# Designing a nanobody against a DUF2147 domain

Target, a DUF2147 domain-containing protein from Cyclobacterium: MNLRQTQWLTKTVTLFFVSILTAFSFRAHAQIEGQWKDTEKGITIFIYEQEGKYFGRLISSEDAEQNKQIQENGKIVLLRDFEKKSDTKFCCGTIFQPKAKRTLDATLYLEDDKTLKINASYGFFSGTKYWKRL

Starting nanobody, numbered sequentially along the chain: QVQLVESGGGLVQPGGSLRLSCAASGFTFSKYDMYWVRQAPGKGPEWLSHMNPSGTSTKYTDSVKGRFTISRDNAKNTLYLQMNSLKPDDTAVYYCVAGNIFDPESEYWGQGTQVTVSS

Folding the sequences together gives this model.
């Protein structure tokens, strides 16, 4: 092992760490996609983009019967057709409530990289809920 | 046991005012959306007003907007409806309702208080 080989390895590792840190810093603050937990319902939702709109499918539940339904029915989509209005606001979509067989109008807000605020309405009813990123 | 008990109704002349109260017990009042609903004789229920759990957001139906004011005191587990400029058409039984849009099975109704607006 000679000094030139050691210096090359050191420079390469340094550039790699700087690039990783820079990319990691910018990725953390703007994305709604991923896994979100509704701790009150004990469910996990996967949010994804499809054709310029945002959707959320139920991927797991702490309720055994609902977990069985997930296994049997596959892709249960609870969030539909959200439109990105800014880095933090996704409006004009819906939330489906399977047991009640009703659809809520909703808007989603990224409060920070780990907190999703959900405003929903149905007729005169309205309310706010928060999900946490996993 | 969940209870919602309305009070403050009565007979009042047109143009008068009343303040309704709704005392809540048996659930965590500060976590519930609250509503006022009225039902006149021979008619279906009319949803009048909504207030969010923290009391920072309100909604009113057009027929009462500007005349009625919903408020809550989470320390006292009490919801209020201030009714001003009362009209004969406001005659109804008034109900306090607690709900949660994300849990439709958790809707609770009081027994109601009568408001009669007549000369």
């Amino acid at each position: 092992m000679n000094l030139r080989q050691t210096q090359w390895l050191t420079k390469t590792v340094t550039l790699f760490f700087v690039s990783i840190l820079t990319a990691f810093s910018f990725r953390a603050h703007a994305q709604i996609e991923g896994q979100w937990k509704d701790t009150e319902k004990g469910i996990t939702i996967f949010i994804y983009e499809q054709e310029g709109k945002y959707f959320g499918r139920l991927i797991s539940s702490e309720d055994a019967e609902q977990n069985k339904q997930i296994q049997e029915n596959g892709k249960i989509v609870l969030l539909r057709d959200f439109e990105k209005k800014s880095d933090t606001k996704f409006c004009c979509g819906t939330i489906f409530q399977p047991k009640a067989k009703r659809t809520l109008d909703a808007t989603l807000y990224l409060e920070d990289d780990k907190t999703l605020k959900i405003n929903a309405s149905y007729g005169f009813f309205s309310g706010t809920k928060y999900w946490k990123r996993l | 046991q969940v209870q919602l008990v309305e009070s403050g109704g009565g007979l009042v002349q047109p143009g008068g005012s009343l303040r309704l109260s709704c005392a809540a017990s048996g659930f965590t009042f500060s976590k519930y959306d609250m509503y006022w609903v009225r039902q006149a004789p021979g008619k279906g229920p009319e949803w009048l007003s909504h207030m969010n759990p923290s009391g920072t957001s309100t909604k009113y139906t057009d027929s009462v907007k500007g005349r009625f004011t919903i408020s809550r005191d989470n320390a006292k587990n009490t919801l209020y409806l201030q009714m001003n400029s009362l009209k004969p058409d406001d005659t109804a039984v008034y109900y306090c309702v607690a709900g949660n849009i994300f849990d439709p099975e958790s809707e609770y109704w009081g027994q109601g208080t009568q408001v009669t607006v007549s000369s």

The structures and binding effects described here were all computed, not measured.

## The site on the target

The nanobody sat against a patch made mostly of strands. Two neighboring phenylalanines of the target, F124 and F125, gave it a broad aromatic surface. Beside them, L104, I118, A120 and Y122 formed a largely apolar stretch, while S126, Q97 and the exposed backbone offered hydrogen bonds. Positive charge lay close by on K41, K99, R102 and K129.

In the starting design, CDR3 reached furthest into this patch through I101 and F102, with P104 against R102. Y35 of CDR1, W47 of the framework, and H50 and K59 of CDR2 gathered around F124.

Each round below changed one or two binder residues in the working design, the best one so far.

## The CDR2 edge and the CDR3 tip

Round 1 was K59I. K59 lay in CDR2, its side chain resting on the target's F124. The mutation was far inferior by the score, so the starting design remained the working design. The model could not place I59 reliably, so contacts cannot explain the drop. Isoleucine does lack lysine's charge, which may have mattered here.

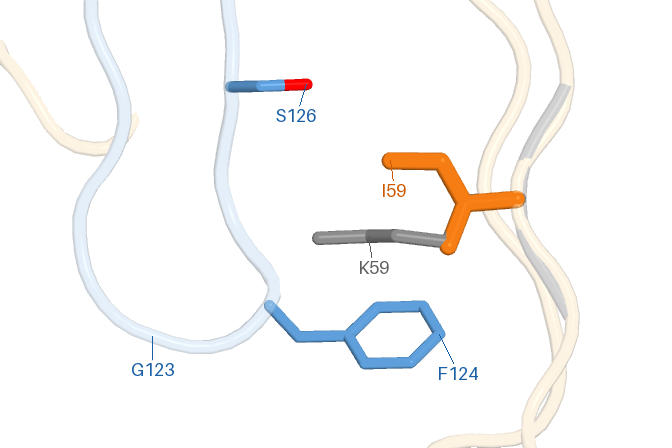
K59I near the target's F124 and S126, with the old side chain in gray, the new one in orange and target residues in blue. In every panel, a dashed line is a polar contact in that particular model; the text counts only contacts that most of the models share.

Round 2 combined I101V and P104M, both in CDR3. I101 touched a run of target residues from L104 to G127, and its backbone hydrogen-bonded to Q97 and R102. P104 leaned on R102. The pair was predicted to weaken binding, and the working design stood. V101 lost its backbone bond to R102 and its contacts with Y122 and G127, although M104 gained F125 and the backbone of F102 gained a bond to Q97. Valine's smaller side chain may have filled the space less well here, but the two mutations were not separated.

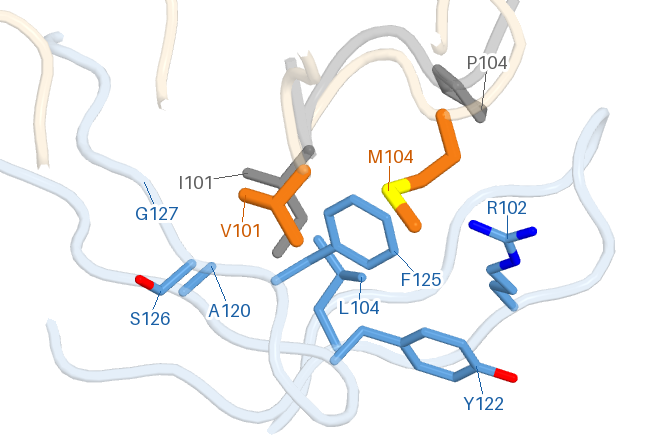
I101V and P104M beside the target's R102, L104, A120, Y122 and F125.

## CDR1 against the phenylalanines

Round 3 was Y35A. In CDR1, Y35 laid its aromatic side chain against F124 and F125. The change ranked about level with the working design, which was kept. A35 had no lasting contact with the target, and I101 lost its touch on G127, while P104 picked up A100. The tyrosine's contacts were apparently worth little in this version of the interface.

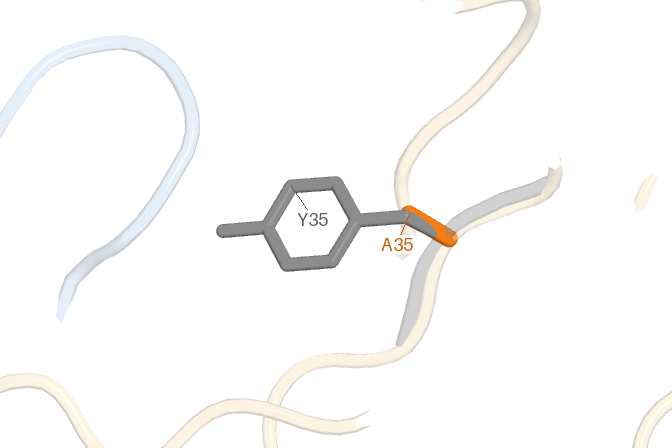
Y35A in CDR1, where no target residue lies close enough to be drawn.

Round 4 was Y35N, at the same position and from the same starting contacts. It ranked lower, and the working design again stayed. N35 still touched F125 but not F124, and P104 again gained A100. Asparagine is polar and not aromatic, perhaps a poorer neighbor for phenylalanine than either tyrosine or a small alanine.

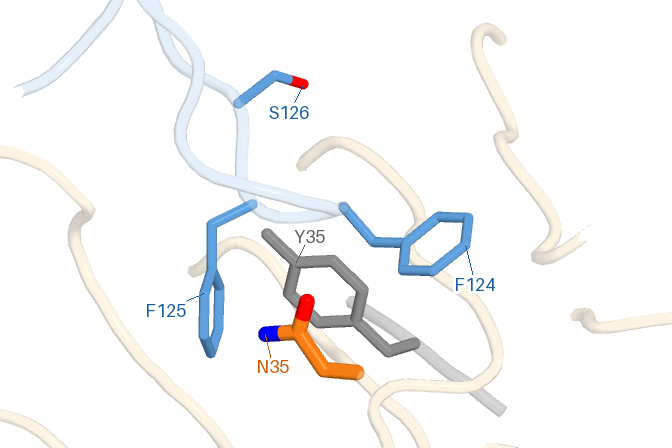
Y35N near the target's F124, F125 and S126.

Round 5 joined D33R in CDR1 to E107V in CDR3. Both original residues were acidic and made only glancing contact, D33 with S126 and G127, E107 with F125. Together the mutations were predicted to strengthen binding, and they became the working design. R33 hydrogen-bonded to S126, and V107 settled against F125. Nearby, V37 gained F124, V97 gained F125 and P104 gained A100, while H50 and K59 let go of F124 and W47 let go of F125. Trading an acid for an apolar side chain beside a phenylalanine is a plausible part of the gain, but the credit is shared.

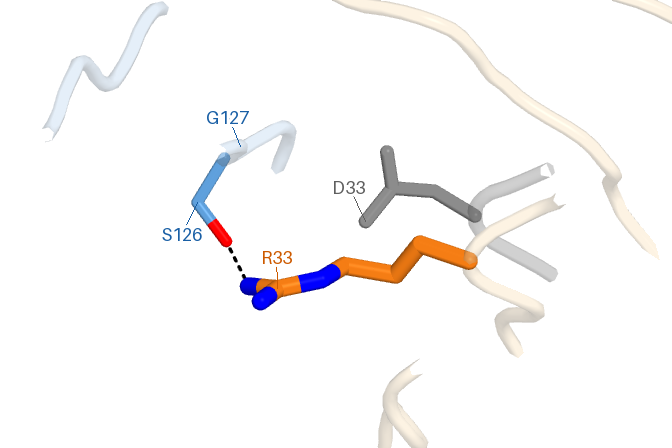
D33R near the target's S126 and G127.

Round 6 brought together Y35R and I101L. Y35 now hydrogen-bonded to the backbone of S126 as well as touching both phenylalanines, and I101 kept its wide set of CDR3 contacts. The pair was predicted to diminish binding severely, and the working design was unchanged. Neither new side chain could be placed with confidence, so the contacts offer no account. A second arginine so near R33 may have added charge repulsion.

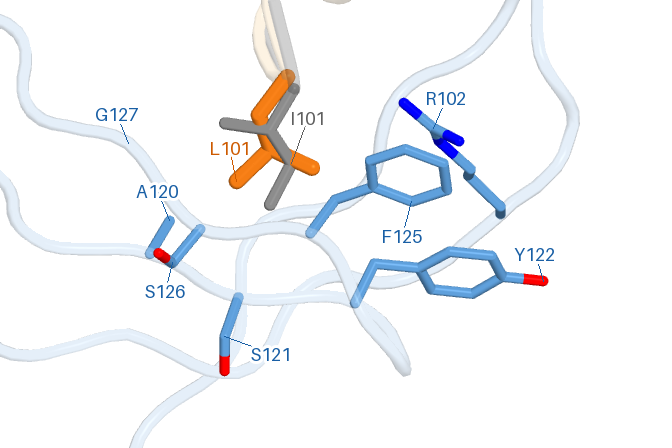
I101L beside the target's R102, A120, S121, Y122 and F125.

## The center of CDR2

Round 7 paired H50K in CDR2 with I101V in CDR3. H50 only grazed S126, while I101 held the same broad contacts as before. The pair was superior by the score and was carried forward. K50 rested on F124 and hydrogen-bonded to its backbone and to S126. V101 kept both backbone bonds, to Q97 and R102, and nearly all its packing, losing only G127, and it gained a backbone-to-backbone bond with S126. Some contacts vanished elsewhere: V37 with F124, V97 with F125, and P104 with Q97. Lysine's longer, hydrogen-bonding side chain may have helped, but nothing here isolates it from the valine.

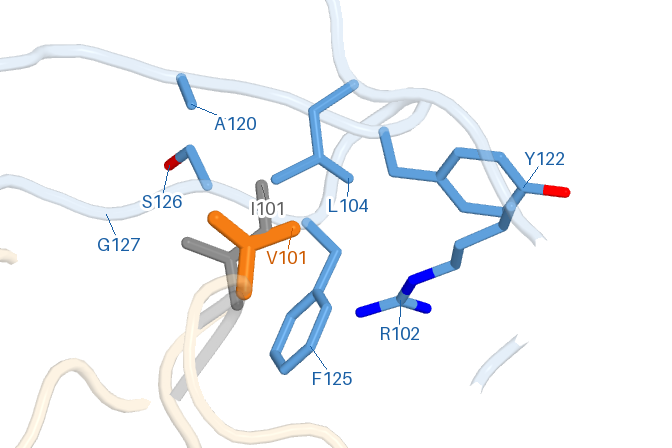
I101V beside the target's R102, L104, A120, Y122 and F125.

Round 8 was K50D, which replaced that lysine, with its contacts to F124 and S126, by an acid. It was predicted to boost binding and became the new working design. D50 scarcely met F124, and V101 lost its backbone bond with S126. In exchange, V37 regained F124, V97 regained F125, and the backbone of F102 bonded to Q97. These small gains do not clearly explain why losing lysine's direct contacts should pay.

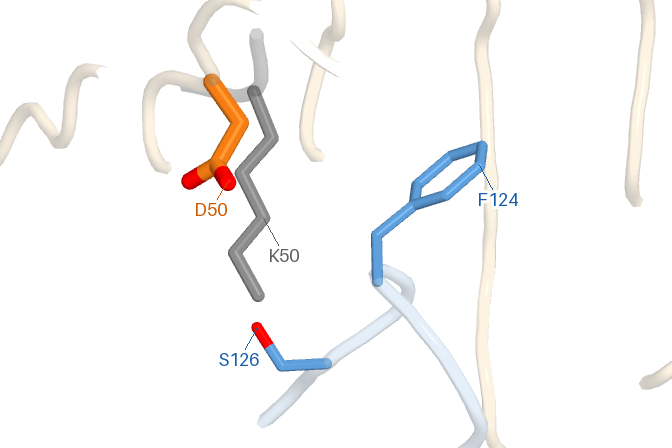
K50D near the target's F124 and S126.

## CDR1 and CDR3 around F125

Round 9 combined Y35W and V107Y. Y35 touched F124 and F125 and hydrogen-bonded to the backbone of S126; V107 lay on F125. The combination ranked far lower and was not kept. W35 held F125 but lost F124 and the hydrogen bond, while Y107 stayed on F125 and V101 gained G127. Tryptophan is aromatic too, but bulkier, and may not have fitted tyrosine's place.

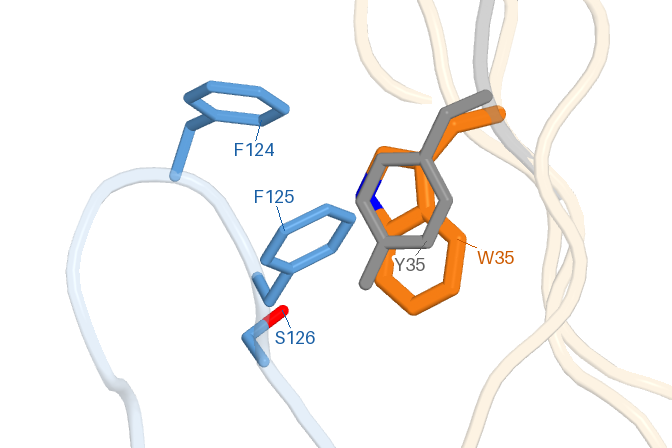
Y35W near the target's F124, F125 and S126.

## The CDR3 tip and its neighbors

Round 10 was V101S, a single change at the center of the CDR3 contact. V101 packed among L104, A120, S121, Y122, F125 and S126, with backbone bonds to Q97 and R102. Serine was predicted to weaken binding greatly, and the working design held. S101 formed side-chain hydrogen bonds to the backbone of A120 and G127 and a backbone bond with S126, but lost the backbone bond to Q97 and its packing on L104, A120 and Y122. A small polar side chain probably suits these apolar surroundings poorly, even with new hydrogen bonds.

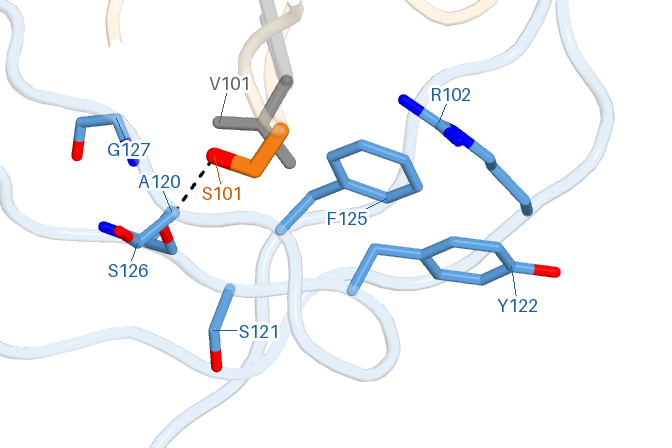
V101S beside the target's R102, A120, S121, Y122 and F125.

Round 11 coupled R33I with V101P. The side chain of R33 hydrogen-bonded to S126, including that residue's backbone, and V101 had the contacts just described. The pair was far inferior by the score, leaving the working design in place. I33 barely reached S126 and G127. P101 kept the backbone bonds but lost A120 and Y122, gaining G127. Isoleucine's side chain cannot hydrogen-bond, a likely part of the loss.

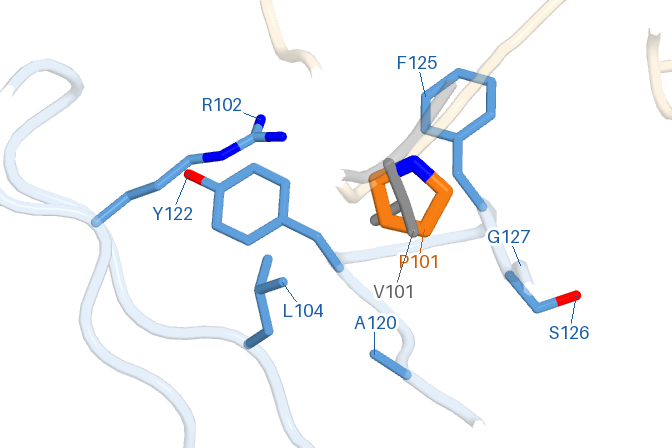
V101P beside the target's R102, L104, A120, Y122 and F125.

Round 12 coupled R33D with V101I, returning both positions to their starting residues and giving up R33's bonds to S126 and V101's snug packing. It ranked far lower, and R33 and V101 were retained. D33 made only slight contact with S126. I101 kept V101's contacts and added G127, while the backbone of F102 lost its bond to Q97. Since isoleucine's own contacts held up, the lost arginine bonds are the likelier cause, though unproven.

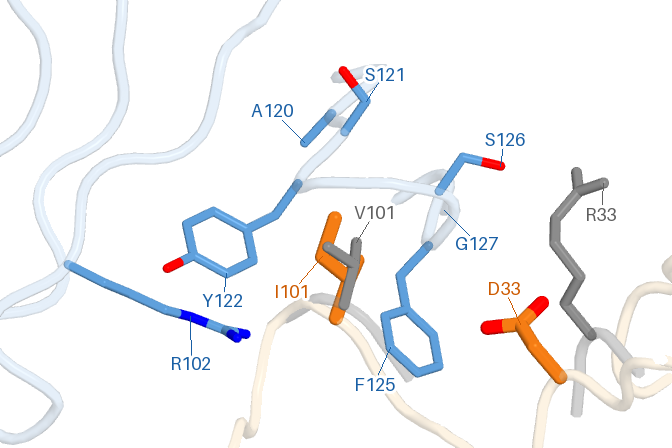
R33D and V101I near the target's R102, A120, S121, Y122 and S126.

Round 13 was P104E. P104, also in CDR3, touched A100 and R102. Glutamate was predicted to diminish binding sharply, so the proline stayed. E104 met Q97 and A100 but no longer R102. An acid might have been expected to suit the positive charge nearby, and the contacts do not account for so large a drop.

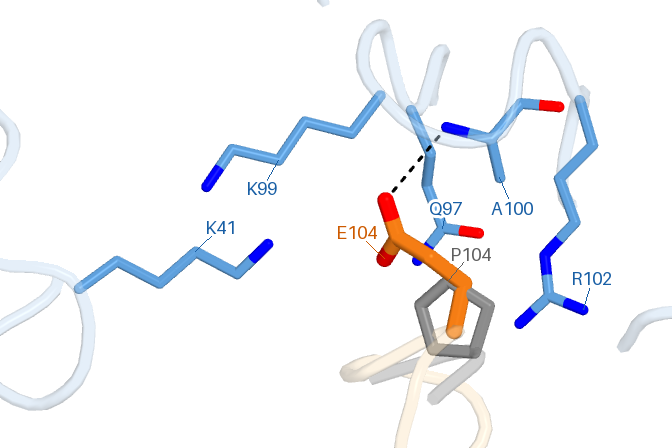
P104E near the target's K41, Q97, K99, A100 and R102.

Round 14 combined V101I and V107F, both enlarging apolar side chains. V101 had its usual broad contacts, and V107 touched F125. The pair was far inferior by the score and was set aside. I101 gained G127 but lost F125, which F107 still touched. Y35 lost F124, and the backbone of F102 lost Q97. The extra bulk may have disturbed the surrounding fit.

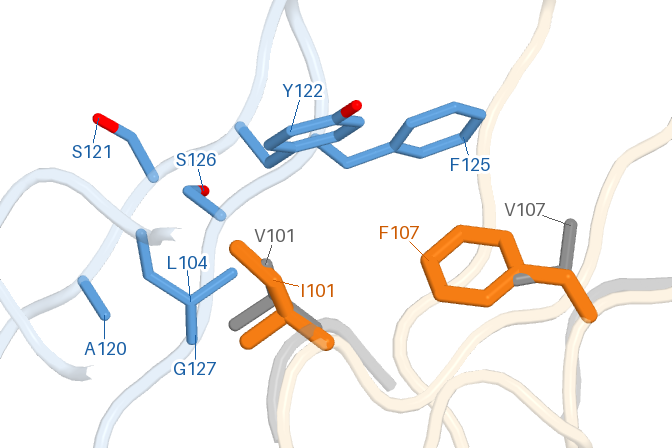
V101I and V107F beside the target's L104, A120, Y122, F125 and G127.

Round 15 joined V101T to F102I. F102 spread over L104, I118, A120, G127, T128 and K129, with a backbone bond to Q97, next to V101 and its own contacts. The pair was predicted to weaken binding greatly, and the working design was left as it was. Neither new residue had a dependable position in the model. Losing the large aromatic side chain and adding a polar one at 101 could both have hurt.

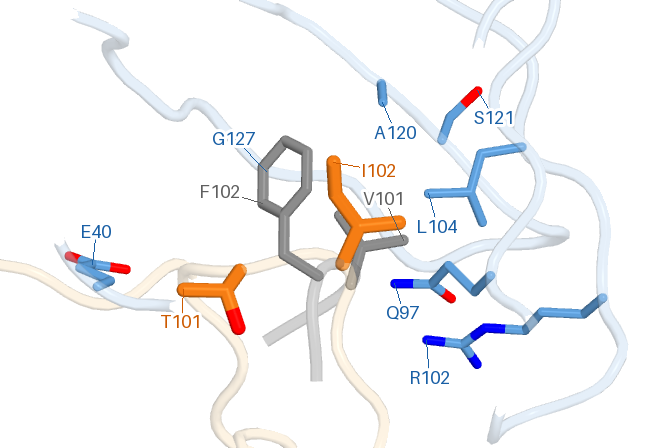
V101T and F102I near the target's Q97, R102, L104, A120 and S121.

## What this target wants from a binder

The best design was the one reached in round 8, carrying D33R, H50D, I101V and E107V. It ranked far above the start.

Final nanobody: QVQLVESGGGLVQPGGSLRLSCAASGFTFSKYRMYWVRQAPGKGPEWLSDMNPSGTSTKYTDSVKGRFTISRDNAKNTLYLQMNSLKPDDTAVYYCVAGNVFDPESVYWGQGTQVTVSS

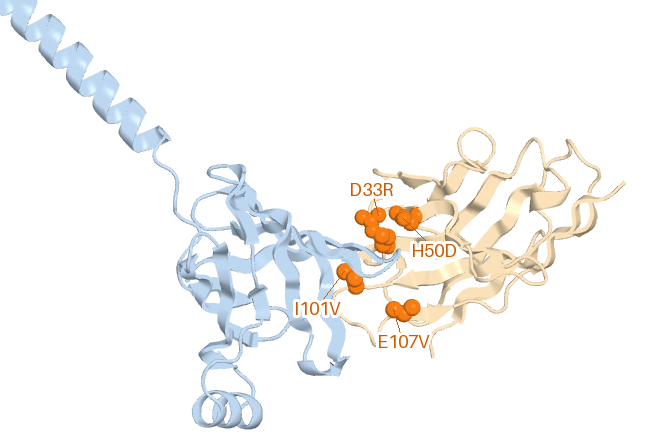
The whole final complex, with the target in pale blue, the binder in pale orange and the side chains that differ from the start as orange spheres.

The predictions favor a CDR3 tip that is apolar and closely fitted. Position 101 wants a modest, branched, apolar side chain. Valine served best in the final setting, and serine alone was strongly disfavored. Isoleucine was the starting residue, but its later return came only alongside other changes, and leucine, threonine and proline were likewise tried only in pairs. Valine itself ranked lower in one pairing and higher in another, so its value seems to depend on its neighbors. At 102, a large aromatic such as phenylalanine covers the strand surface; its one replacement, isoleucine, fared badly in company with threonine. Proline is favored at 104, where glutamate alone was costly.

Around F124, F125 and S126, the predictions favor arginine at 33, which can hydrogen-bond to S126, and valine at 107, against F125. Both arrived together, so their separate worth is unknown, and the larger aromatics at 107 were tried only with other mutations. Tyrosine is a sound choice at 35, though alanine matched it in the starting design; asparagine was poorer, and arginine and tryptophan ranked far lower, but only in pairs.

In CDR2, aspartate at 50 is favored over lysine, for reasons the contacts leave open. Lysine at 59 is best left alone, or at least not exchanged for isoleucine. Above all, the predictions warn against putting polar groups into the apolar center at 101, and against judging a mutation by its number of hydrogen bonds alone.